Interviewer: Which surface of the target does the binder cover?

Designer: A stretch of strands and a connecting loop on a transglutaminase N-terminal domain-containing protein from an unclassified Bradyrhizobium. The binder is a nanobody. Every structure and every verdict on binding here comes from computation, not from measurement.

Interviewer: These are the sequences, numbered sequentially along each chain rather than by an antibody scheme.

Target: MIYDIRHVTTYEYENPVSFARCTLRLEPRSGGGQELISHHVEIRPRPAERNVRRDFFGALTESVVIEAAHRNLQIDSRSRVS

Starting nanobody: QVQLVESGGGLVQAGDSLRLACAASGITFSSYDMGWFRQAPGKEREYIARIESIIEIEYYADSVKGRYTISRDNAKNTAYLQMNSLKPEDTANYYCAAGRDPKSPYSEKGYDYWGQGTQVTVSS

Here is the predicted structure of the unmutated complex.
Amino acid sequence: MIYDIRHVTTYEYENPVSFARCTLRLEPRSGGGQELISHHVEIRPRPAERNVRRDFFGALTESVVIEAAHRNLQIDSRSRVS
Amino acid sequence: QVQLVESGGGLVQAGDSLRLACAASGITFSSYDMGWFRQAPGKEREYIARIESIIEIEYYADSVKGRYTISRDNAKNTAYLQMNSLKPEDTANYYCAAGRDPKSPYSEKGYDYWGQGTQVTVSS
Repeated sequence: MIYDIRHVTTYEYENPVSFARCTLRLEPRSGGGQELISHHVEIRPRPAERNVRRDFFGALTESVVIEAAHRNLQIDSRSRVS
Repeated sequence: QVQLVESGGGLVQAGDSLRLACAASGITFSSYDMGWFRQAPGKEREYIARIESIIEIEYYADSVKGRYTISRDNAKNTAYLQMNSLKPEDTANYYCAAGRDPKSPYSEKGYDYWGQGTQVTVSS
């Protein structure tokens, strides 16, 4: 059986934000009867920098820098698991 | 009873680094954003940085980005401010603050609790 998982986090600010740094750990774990098929994160506004790394245990970490002035930040995470 | 206690202030020379800590008690620390402000003599209190409680988004004032790093350790109920490349104009009383309203990271109104401050003095 295949499941699609979507998490959308939205922040609204009273005044424009000119800089934000995020460290995201949104990837679902694979194992224990669950297997990750795909994982994608869309970030608005478009990041100036985005770096992806895995640690020793295989956990995904995304470092994101947003330099565009914005009043809204959206982090849209989509995963497919079986 | 909520307490935020800043520590790590002191006298340093220009170019030095300093790390401030803010120990929190009486709140569910992991549900609060943490922020740092500073106030120089004769000036209004100035926003420095905020770290968000859930995904730890870091926000910085333009005057300190690239030099300061905010962080948190939820296991120790403590927020930190790493200050690098300190300048005499960074001399101020530094305040820790805690809040749950994410809409106003730059404004004092986005914070519910405040510490008493720790003095940082940067000599030339």

How do they meet?

Designer: The binder's CDR2 lies along target Tyr11, Arg21 and Cys22, all in strands. Its CDR3 meets the target loop from Tyr13 to Ser18, and its framework touches target Phe19. Each trial alters the incumbent, the best design so far, and is compared with it.

Interviewer: The first trial is I55H, in CDR2. What happens?

Designer: Predicted binding is about the same, so the incumbent stays. Binder Ile55 packs against target Tyr11. Histidine keeps that contact, reaches target Leu24 and Ile75, and hydrogen-bonds to target Thr9, while binder Glu56 gains a salt bridge to target Arg25. Placing a polar ring against greasy side chains may offset these additions.

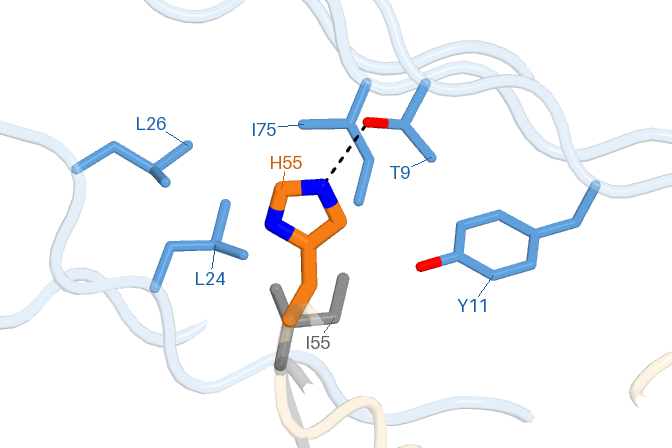
I55H near target Thr9, Tyr11, Leu24 and Ile75, with the old side chain gray, the new one orange and the target's residues blue. Each close-up shows one of several predicted models, with close polar atoms joined by dashes; the text goes by what most predictions agree on, which may be fewer bonds.

Interviewer: What about P102M, in CDR3?

Designer: That is a predicted loss. Binder Pro102 only grazes target Tyr11 and Tyr13, yet with methionine there is no reliable model of the complex. So little contact hardly explains it; proline's rigid ring may help shape the loop.

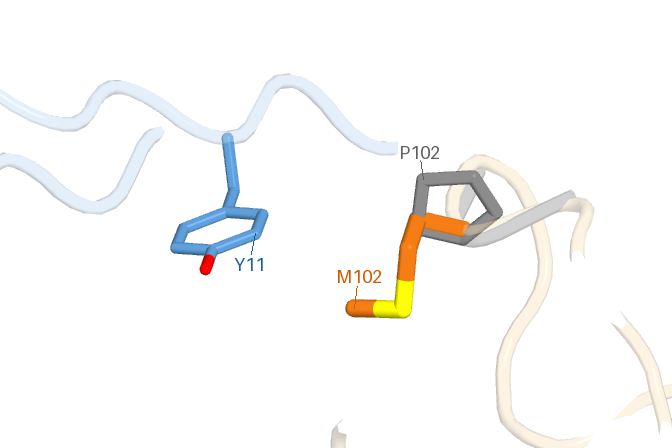
P102M beside target Tyr11.

Interviewer: And next door, K103F?

Designer: It is predicted to bind more weakly. Binder Lys103 packs against target Glu14, and their backbones hydrogen-bond. The variant's placement is uncertain, but an aromatic ring plausibly suits that acidic neighbor less well than a flexible, positive lysine.

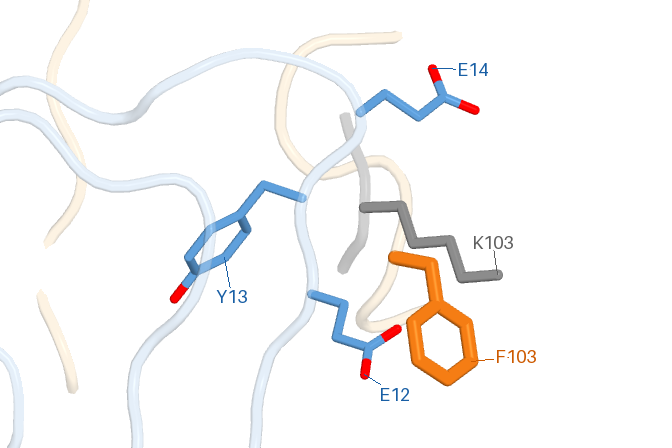
K103F with target Glu12, Tyr13 and Glu14.

Interviewer: Back in CDR2, what does I57V do?

Designer: It is predicted to diminish binding. Binder Ile57 rests on target Tyr11 and Cys22. Valine is one carbon shorter and may fill that space less well, though the variant has no dependable pose to confirm it.

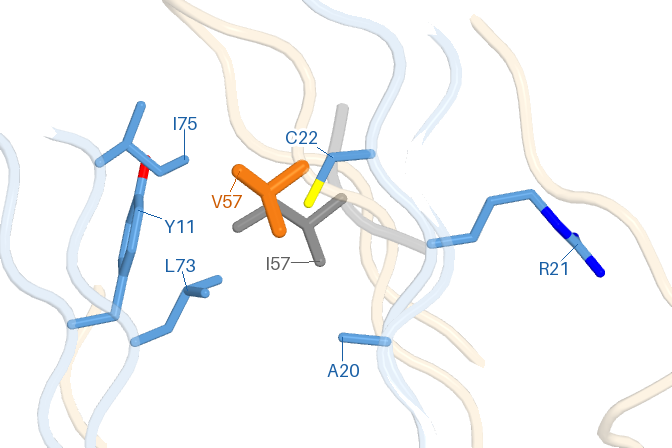
I57V among target Tyr11, Cys22, Leu73 and Ile75.

Interviewer: How do E52K, E58D and K103I fare together?

Designer: They give a predicted loss, with no trustworthy pose. In the incumbent, binder Glu52 hydrogen-bonds to target Tyr11, binder Glu58 pairs backbones with target Arg21, and binder Lys103 does likewise with target Glu14. A charge reversal, a shortening and a lost charge arrive at once, so none can be blamed alone.

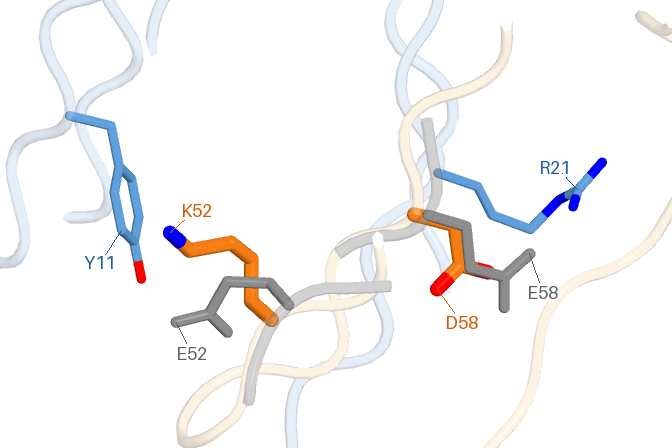
E52K and E58D with target Tyr11 and Arg21.

Interviewer: What comes of I55L?

Designer: A predicted gain, and this becomes the incumbent. Where isoleucine leans on target Tyr11, binder Leu55 packs against target Thr9 and Ile75. Leucine branches farther from the backbone, which seems to let it reach this patch without bringing in histidine's polarity.

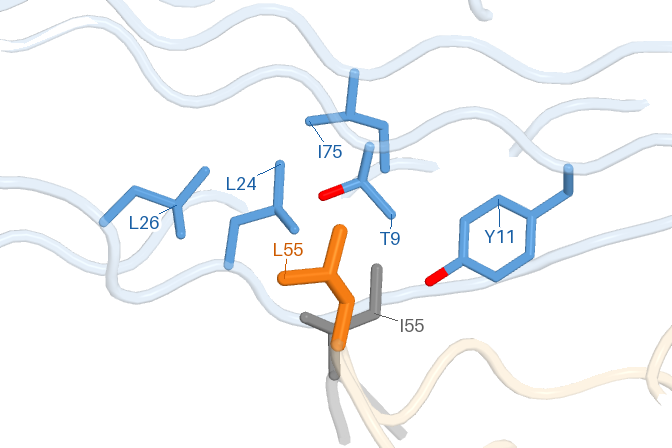
I55L with target Thr9, Tyr11, Leu24 and Ile75.

Interviewer: Next is E58D in CDR2 with S104A in CDR3.

Designer: The pair is predicted to bind far more weakly. Binder Glu58 now has a salt bridge to target Arg21 as well as the backbone bond, and binder Ser104 hydrogen-bonds to target Glu14. Aspartate has less reach and alanine has no hydroxyl. Either could matter, and the resulting complex is too uncertain to tell.

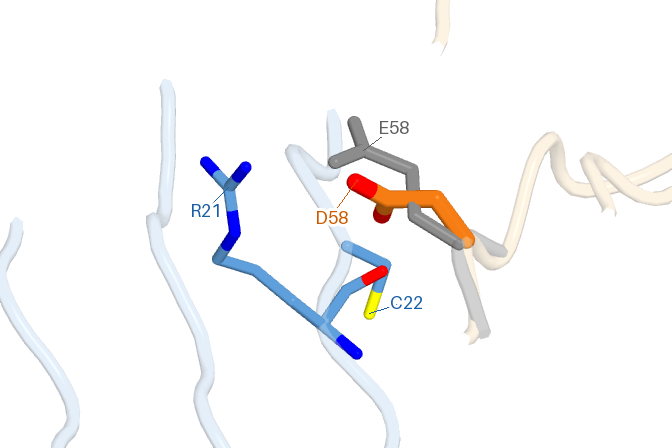
E58D near target Arg21 and Cys22, with the variant laid onto the earlier design's pose.

Interviewer: And I54V, L55A and Y106R?

Designer: A large predicted loss, without a credible pose. Binder Ile54 just brushes target Tyr11, but Leu55 covers target Thr9 and Ile75, and binder Tyr106 sits on target Val17. Trimming the CDR2 side chains and putting a charge beside a valine could each cost nonpolar packing, though their effects cannot be separated.

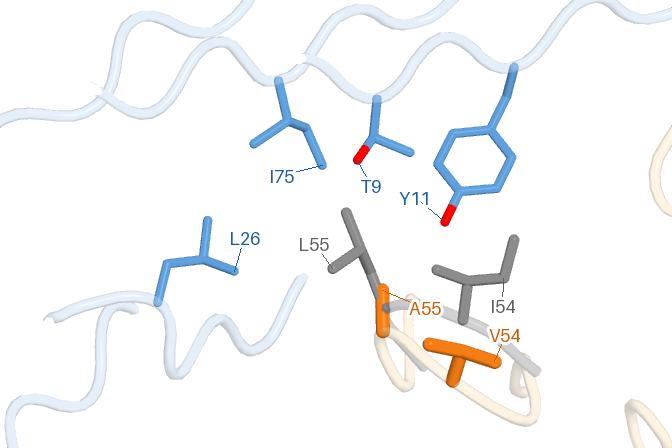
I54V and L55A with target Thr9, Tyr11 and Ile75.

Interviewer: What if I57F and E58W go in together?

Designer: They are predicted to diminish binding sharply, and the binder has no clear placement. Binder Ile57 fits against target Tyr11 and Cys22, with Glu58 beside it holding target Arg21. Bulky rings may crowd this close approach to the strand, and tryptophan cannot form the salt bridge.

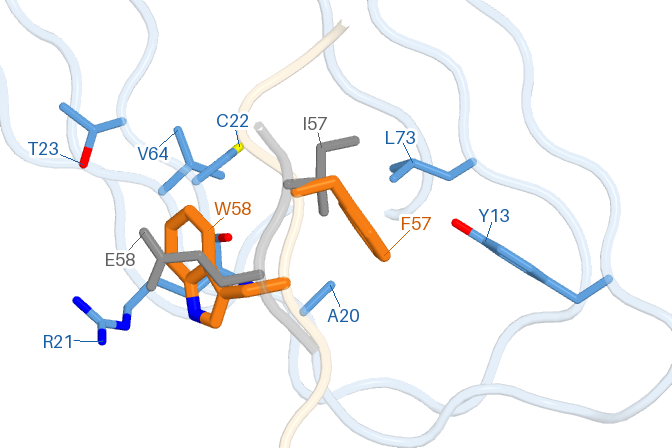
I57F and E58W near target Ala20, Arg21 and Cys22, with the variant laid onto the earlier design's pose.

Interviewer: Now Y59V in CDR2 and Y106I in CDR3?

Designer: This design is predicted to bind more tightly, and both changes carry forward. Binder Tyr59 hydrogen-bonds to target Tyr13 and packs on it, Val17 and Ala20; valine keeps only Val17. Binder Ile106 touches target Val17 as the tyrosine does. In the framework, Tyr60 gains a backbone bond with target Phe19, and Asp62 a hydrogen bond to target Ser18. Perhaps smaller side chains let the binder settle closer to the loop.

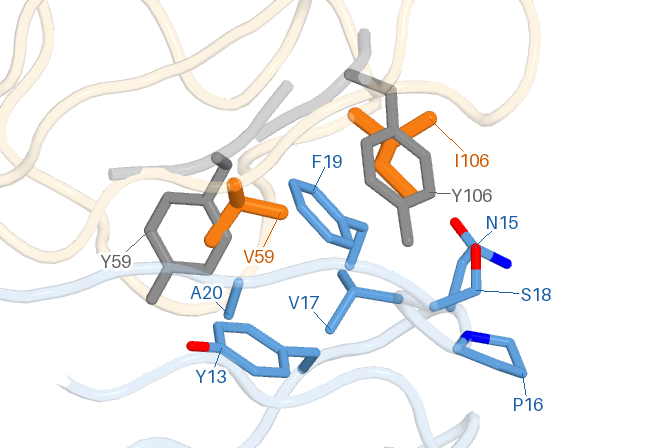
Y59V and Y106I with target Tyr13, Val17, Ser18, Phe19 and Ala20.

Interviewer: How about E56F, E58Q and S104N?

Designer: Predicted binding holds level, and the incumbent remains. Binder residue 56 skims target Arg21 and Cys22 either way. Binder Gln58 loses the salt bridge to target Arg21 but keeps the backbone bond and packing, while binder Asn104 still hydrogen-bonds to target Glu14. Binder Ile106 shifts from target Val17 to Asn15, and binder Asp101 no longer lies close to the like-charged target Glu14. The salt bridge looks dispensable, at least in this company.

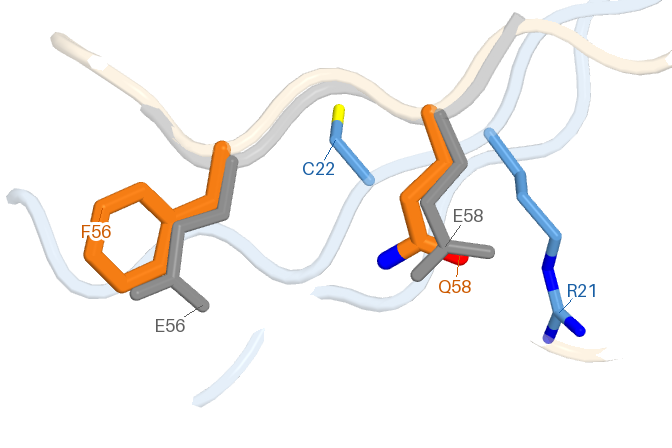
E56F and E58Q beside target Arg21 and Cys22.

Interviewer: What does L55I do in this background?

Designer: It is predicted to bind more weakly, so leucine stays. Binder Ile55 falls back from target Thr9 and Ile75 to Tyr11, and binder Ile106 loses target Val17. The reversal supports the idea that side-chain shape matters here, since the two residues are the same size.

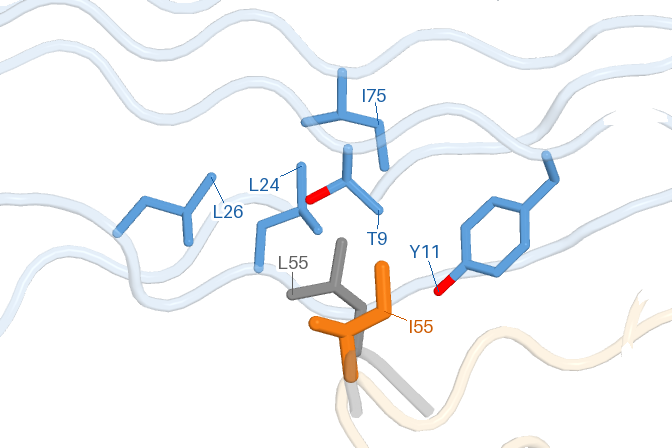
L55I with target Thr9, Tyr11, Leu24 and Ile75.

Interviewer: What about D33N, in CDR1?

Designer: It is predicted to boost binding and joins the incumbent. Neither aspartate nor asparagine at this binder position touches the target consistently, so contacts don't explain the result. Removing a negative charge might act indirectly.

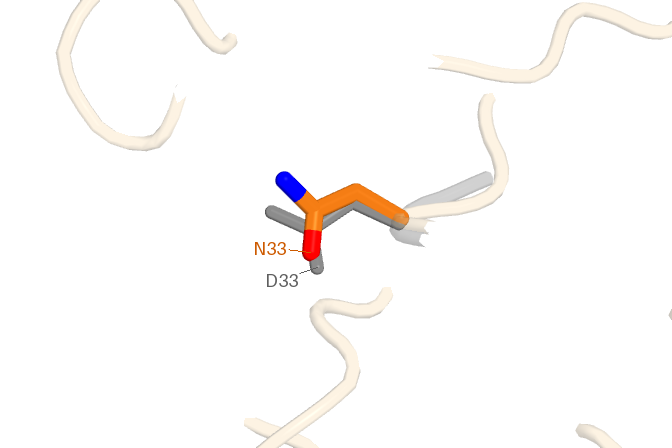
D33N, with no target residue close enough to be drawn.

Interviewer: And R50H with E52I, both in CDR2?

Designer: That pair brings a large predicted loss and no convincing pose. Binder Arg50 has only marginal contact with target Tyr13, while binder Glu52 packs against and hydrogen-bonds to target Tyr11. Isoleucine cannot make that bond, but losing the arginine could matter as much or more.

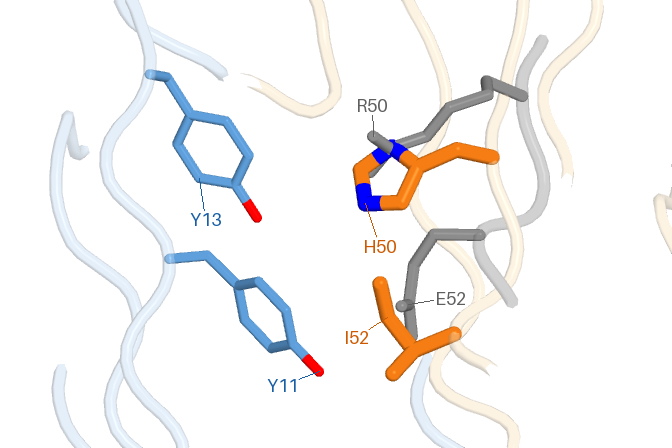
R50H and E52I with target Tyr11 and Tyr13.

Interviewer: Staying in CDR2, how do E52G, L55P and V59N turn out?

Designer: The variant is predicted to bind more tightly, and all three are kept. Binder Gly52 gives up target Tyr11, and Pro55 retains only target Leu24 from leucine's patch of Thr9, Leu24 and Ile75. Binder Asn59 trades packing on target Val17 for a hydrogen bond to the backbone of target Phe19, which binder Tyr60 stops making. Binder Glu56 gains a backbone bond with target Thr23, binder Ile57 leaves target Leu73, and binder Asp101 is no longer near target Glu14. Glycine and proline may reshape CDR2 to pair better with the strand, but the credit belongs to the set.

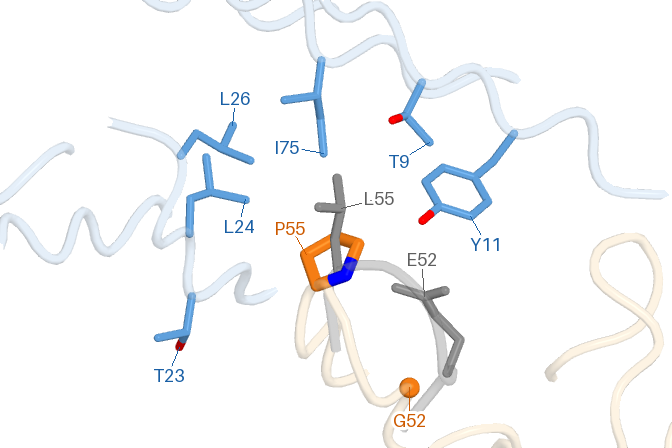
E52G and L55P with target Thr9, Tyr11, Thr23, Leu24 and Ile75.

Interviewer: What is the effect of P105A, in CDR3?

Designer: It is predicted to diminish binding greatly. Binder Pro105 packs against target Tyr13, whereas alanine makes no lasting contact, and binder Asp101 comes close to target Glu14 again. Proline probably supplies both a surface for the aromatic ring and a loop shape that keeps those acids apart.

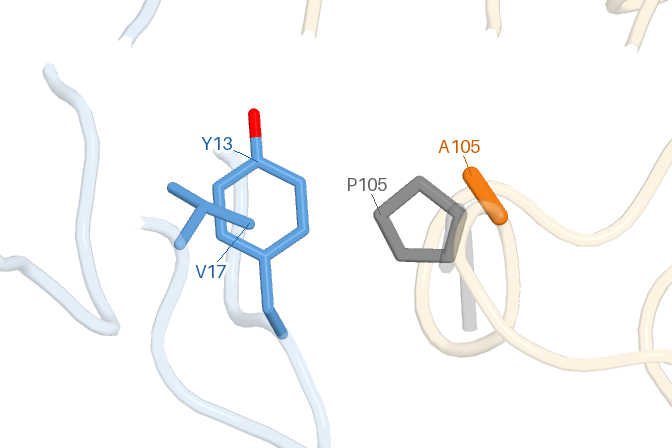
P105A with target Tyr13 and Val17.

Interviewer: And R50V on its own?

Designer: A large predicted loss. Binder Arg50 scarcely meets target Tyr13, and valine has no stable contact. Binder Asn33, Pro55 and Ile57 pick up target Tyr11, Thr9 and Leu73, respectively. However, binder Asp62 loses target Ser18, Lys103 loses its backbone bond with target Glu14, and Ile106 loses target Asn15. I infer that the arginine helps seat the binder on the target loop, which would also fit the trial containing R50H.

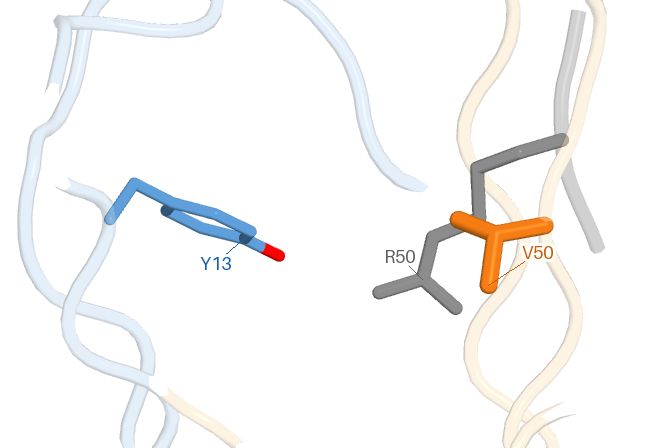
R50V beside target Tyr13.

Interviewer: What of E56T, I57W and E58D?

Designer: That design is predicted to bind much more weakly, and its pose is unresolved. In the incumbent, these consecutive binder residues run along the strand: Glu56 pairs with target Thr23, Ile57 packs on target Tyr11 and Cys22, and Glu58 holds target Arg21. Tryptophan may be too large and aspartate too short, though neither is tested alone.

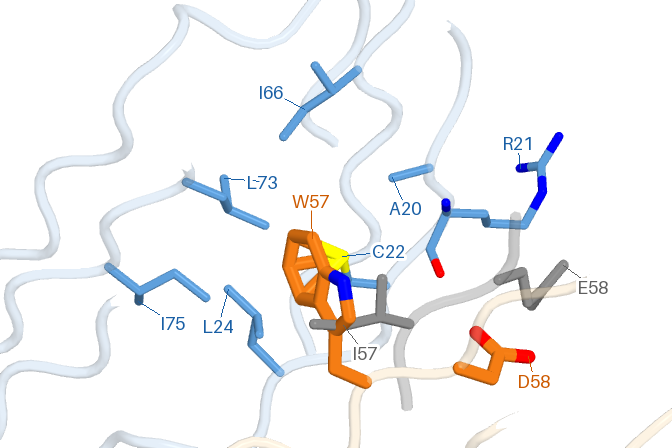
I57W and E58D near target Ala20, Arg21, Cys22 and Leu24.

Interviewer: How does S104L fare, in CDR3?

Designer: Predicted binding is essentially unchanged, and serine stays. By now binder Ser104 makes only glancing contact with target Glu14. Leucine packs against that residue, but binder Lys109 loses its salt bridge to it, so the effects may cancel.

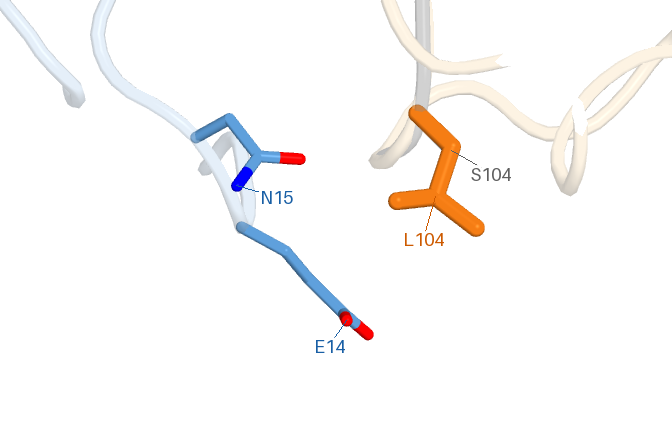
S104L with target Glu14 and Asn15.

Interviewer: Which design is best overall?

Designer: The incumbent, which differs from the start by D33N, E52G, I55P, Y59N and Y106I. It is predicted to bind far more tightly than the starting nanobody, and its interface is modelled with confidence.

Final nanobody: QVQLVESGGGLVQAGDSLRLACAASGITFSSYNMGWFRQAPGKEREYIARIGSIPEIENYADSVKGRYTISRDNAKNTAYLQMNSLKPEDTANYYCAAGRDPKSPISEKGYDYWGQGTQVTVSS

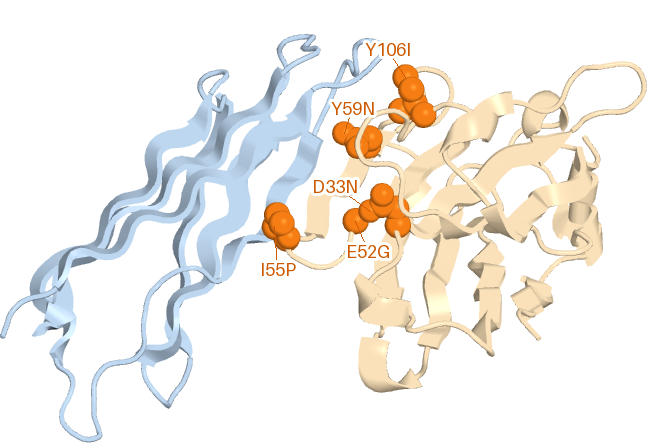
The whole final complex, with the target pale blue, the binder pale orange and the side chains that differ from the start as orange spheres.

Interviewer: So what does this target want from a binder?

Designer: Along the strand, the predictions favor a CDR2 that pairs backbones with target Thr23 and Arg21 through binder positions 56 and 58. Between them, isoleucine at 57 suits target Tyr11 and Cys22. Position 58 does well with glutamate, or glutamine in one combination. Position 55 favors a nonpolar residue facing the patch around target Leu24: leucine, or proline together with Gly52 and Asn59.

On the target loop, they favor binder Pro105 against Tyr13, Ile106 against Asn15 and Val17, and Lys103 and Lys109 at Glu14. Binder Asn59 and Asp62 supply hydrogen bonds to target Phe19 and Ser18, while binder Tyr60 and Lys65 pack on Phe19. Position 104 accepts some variety, and asparagine is preferred to aspartate at 33.

The predictions argue against shortening binder Ile57 or replacing Lys103 with phenylalanine. Aromatics at 57 and aspartate at 58 also look unpromising, though they appear only in combinations. They favor keeping Pro105, and also Arg50 and Pro102, which hardly touch the target but are costly to replace in the models.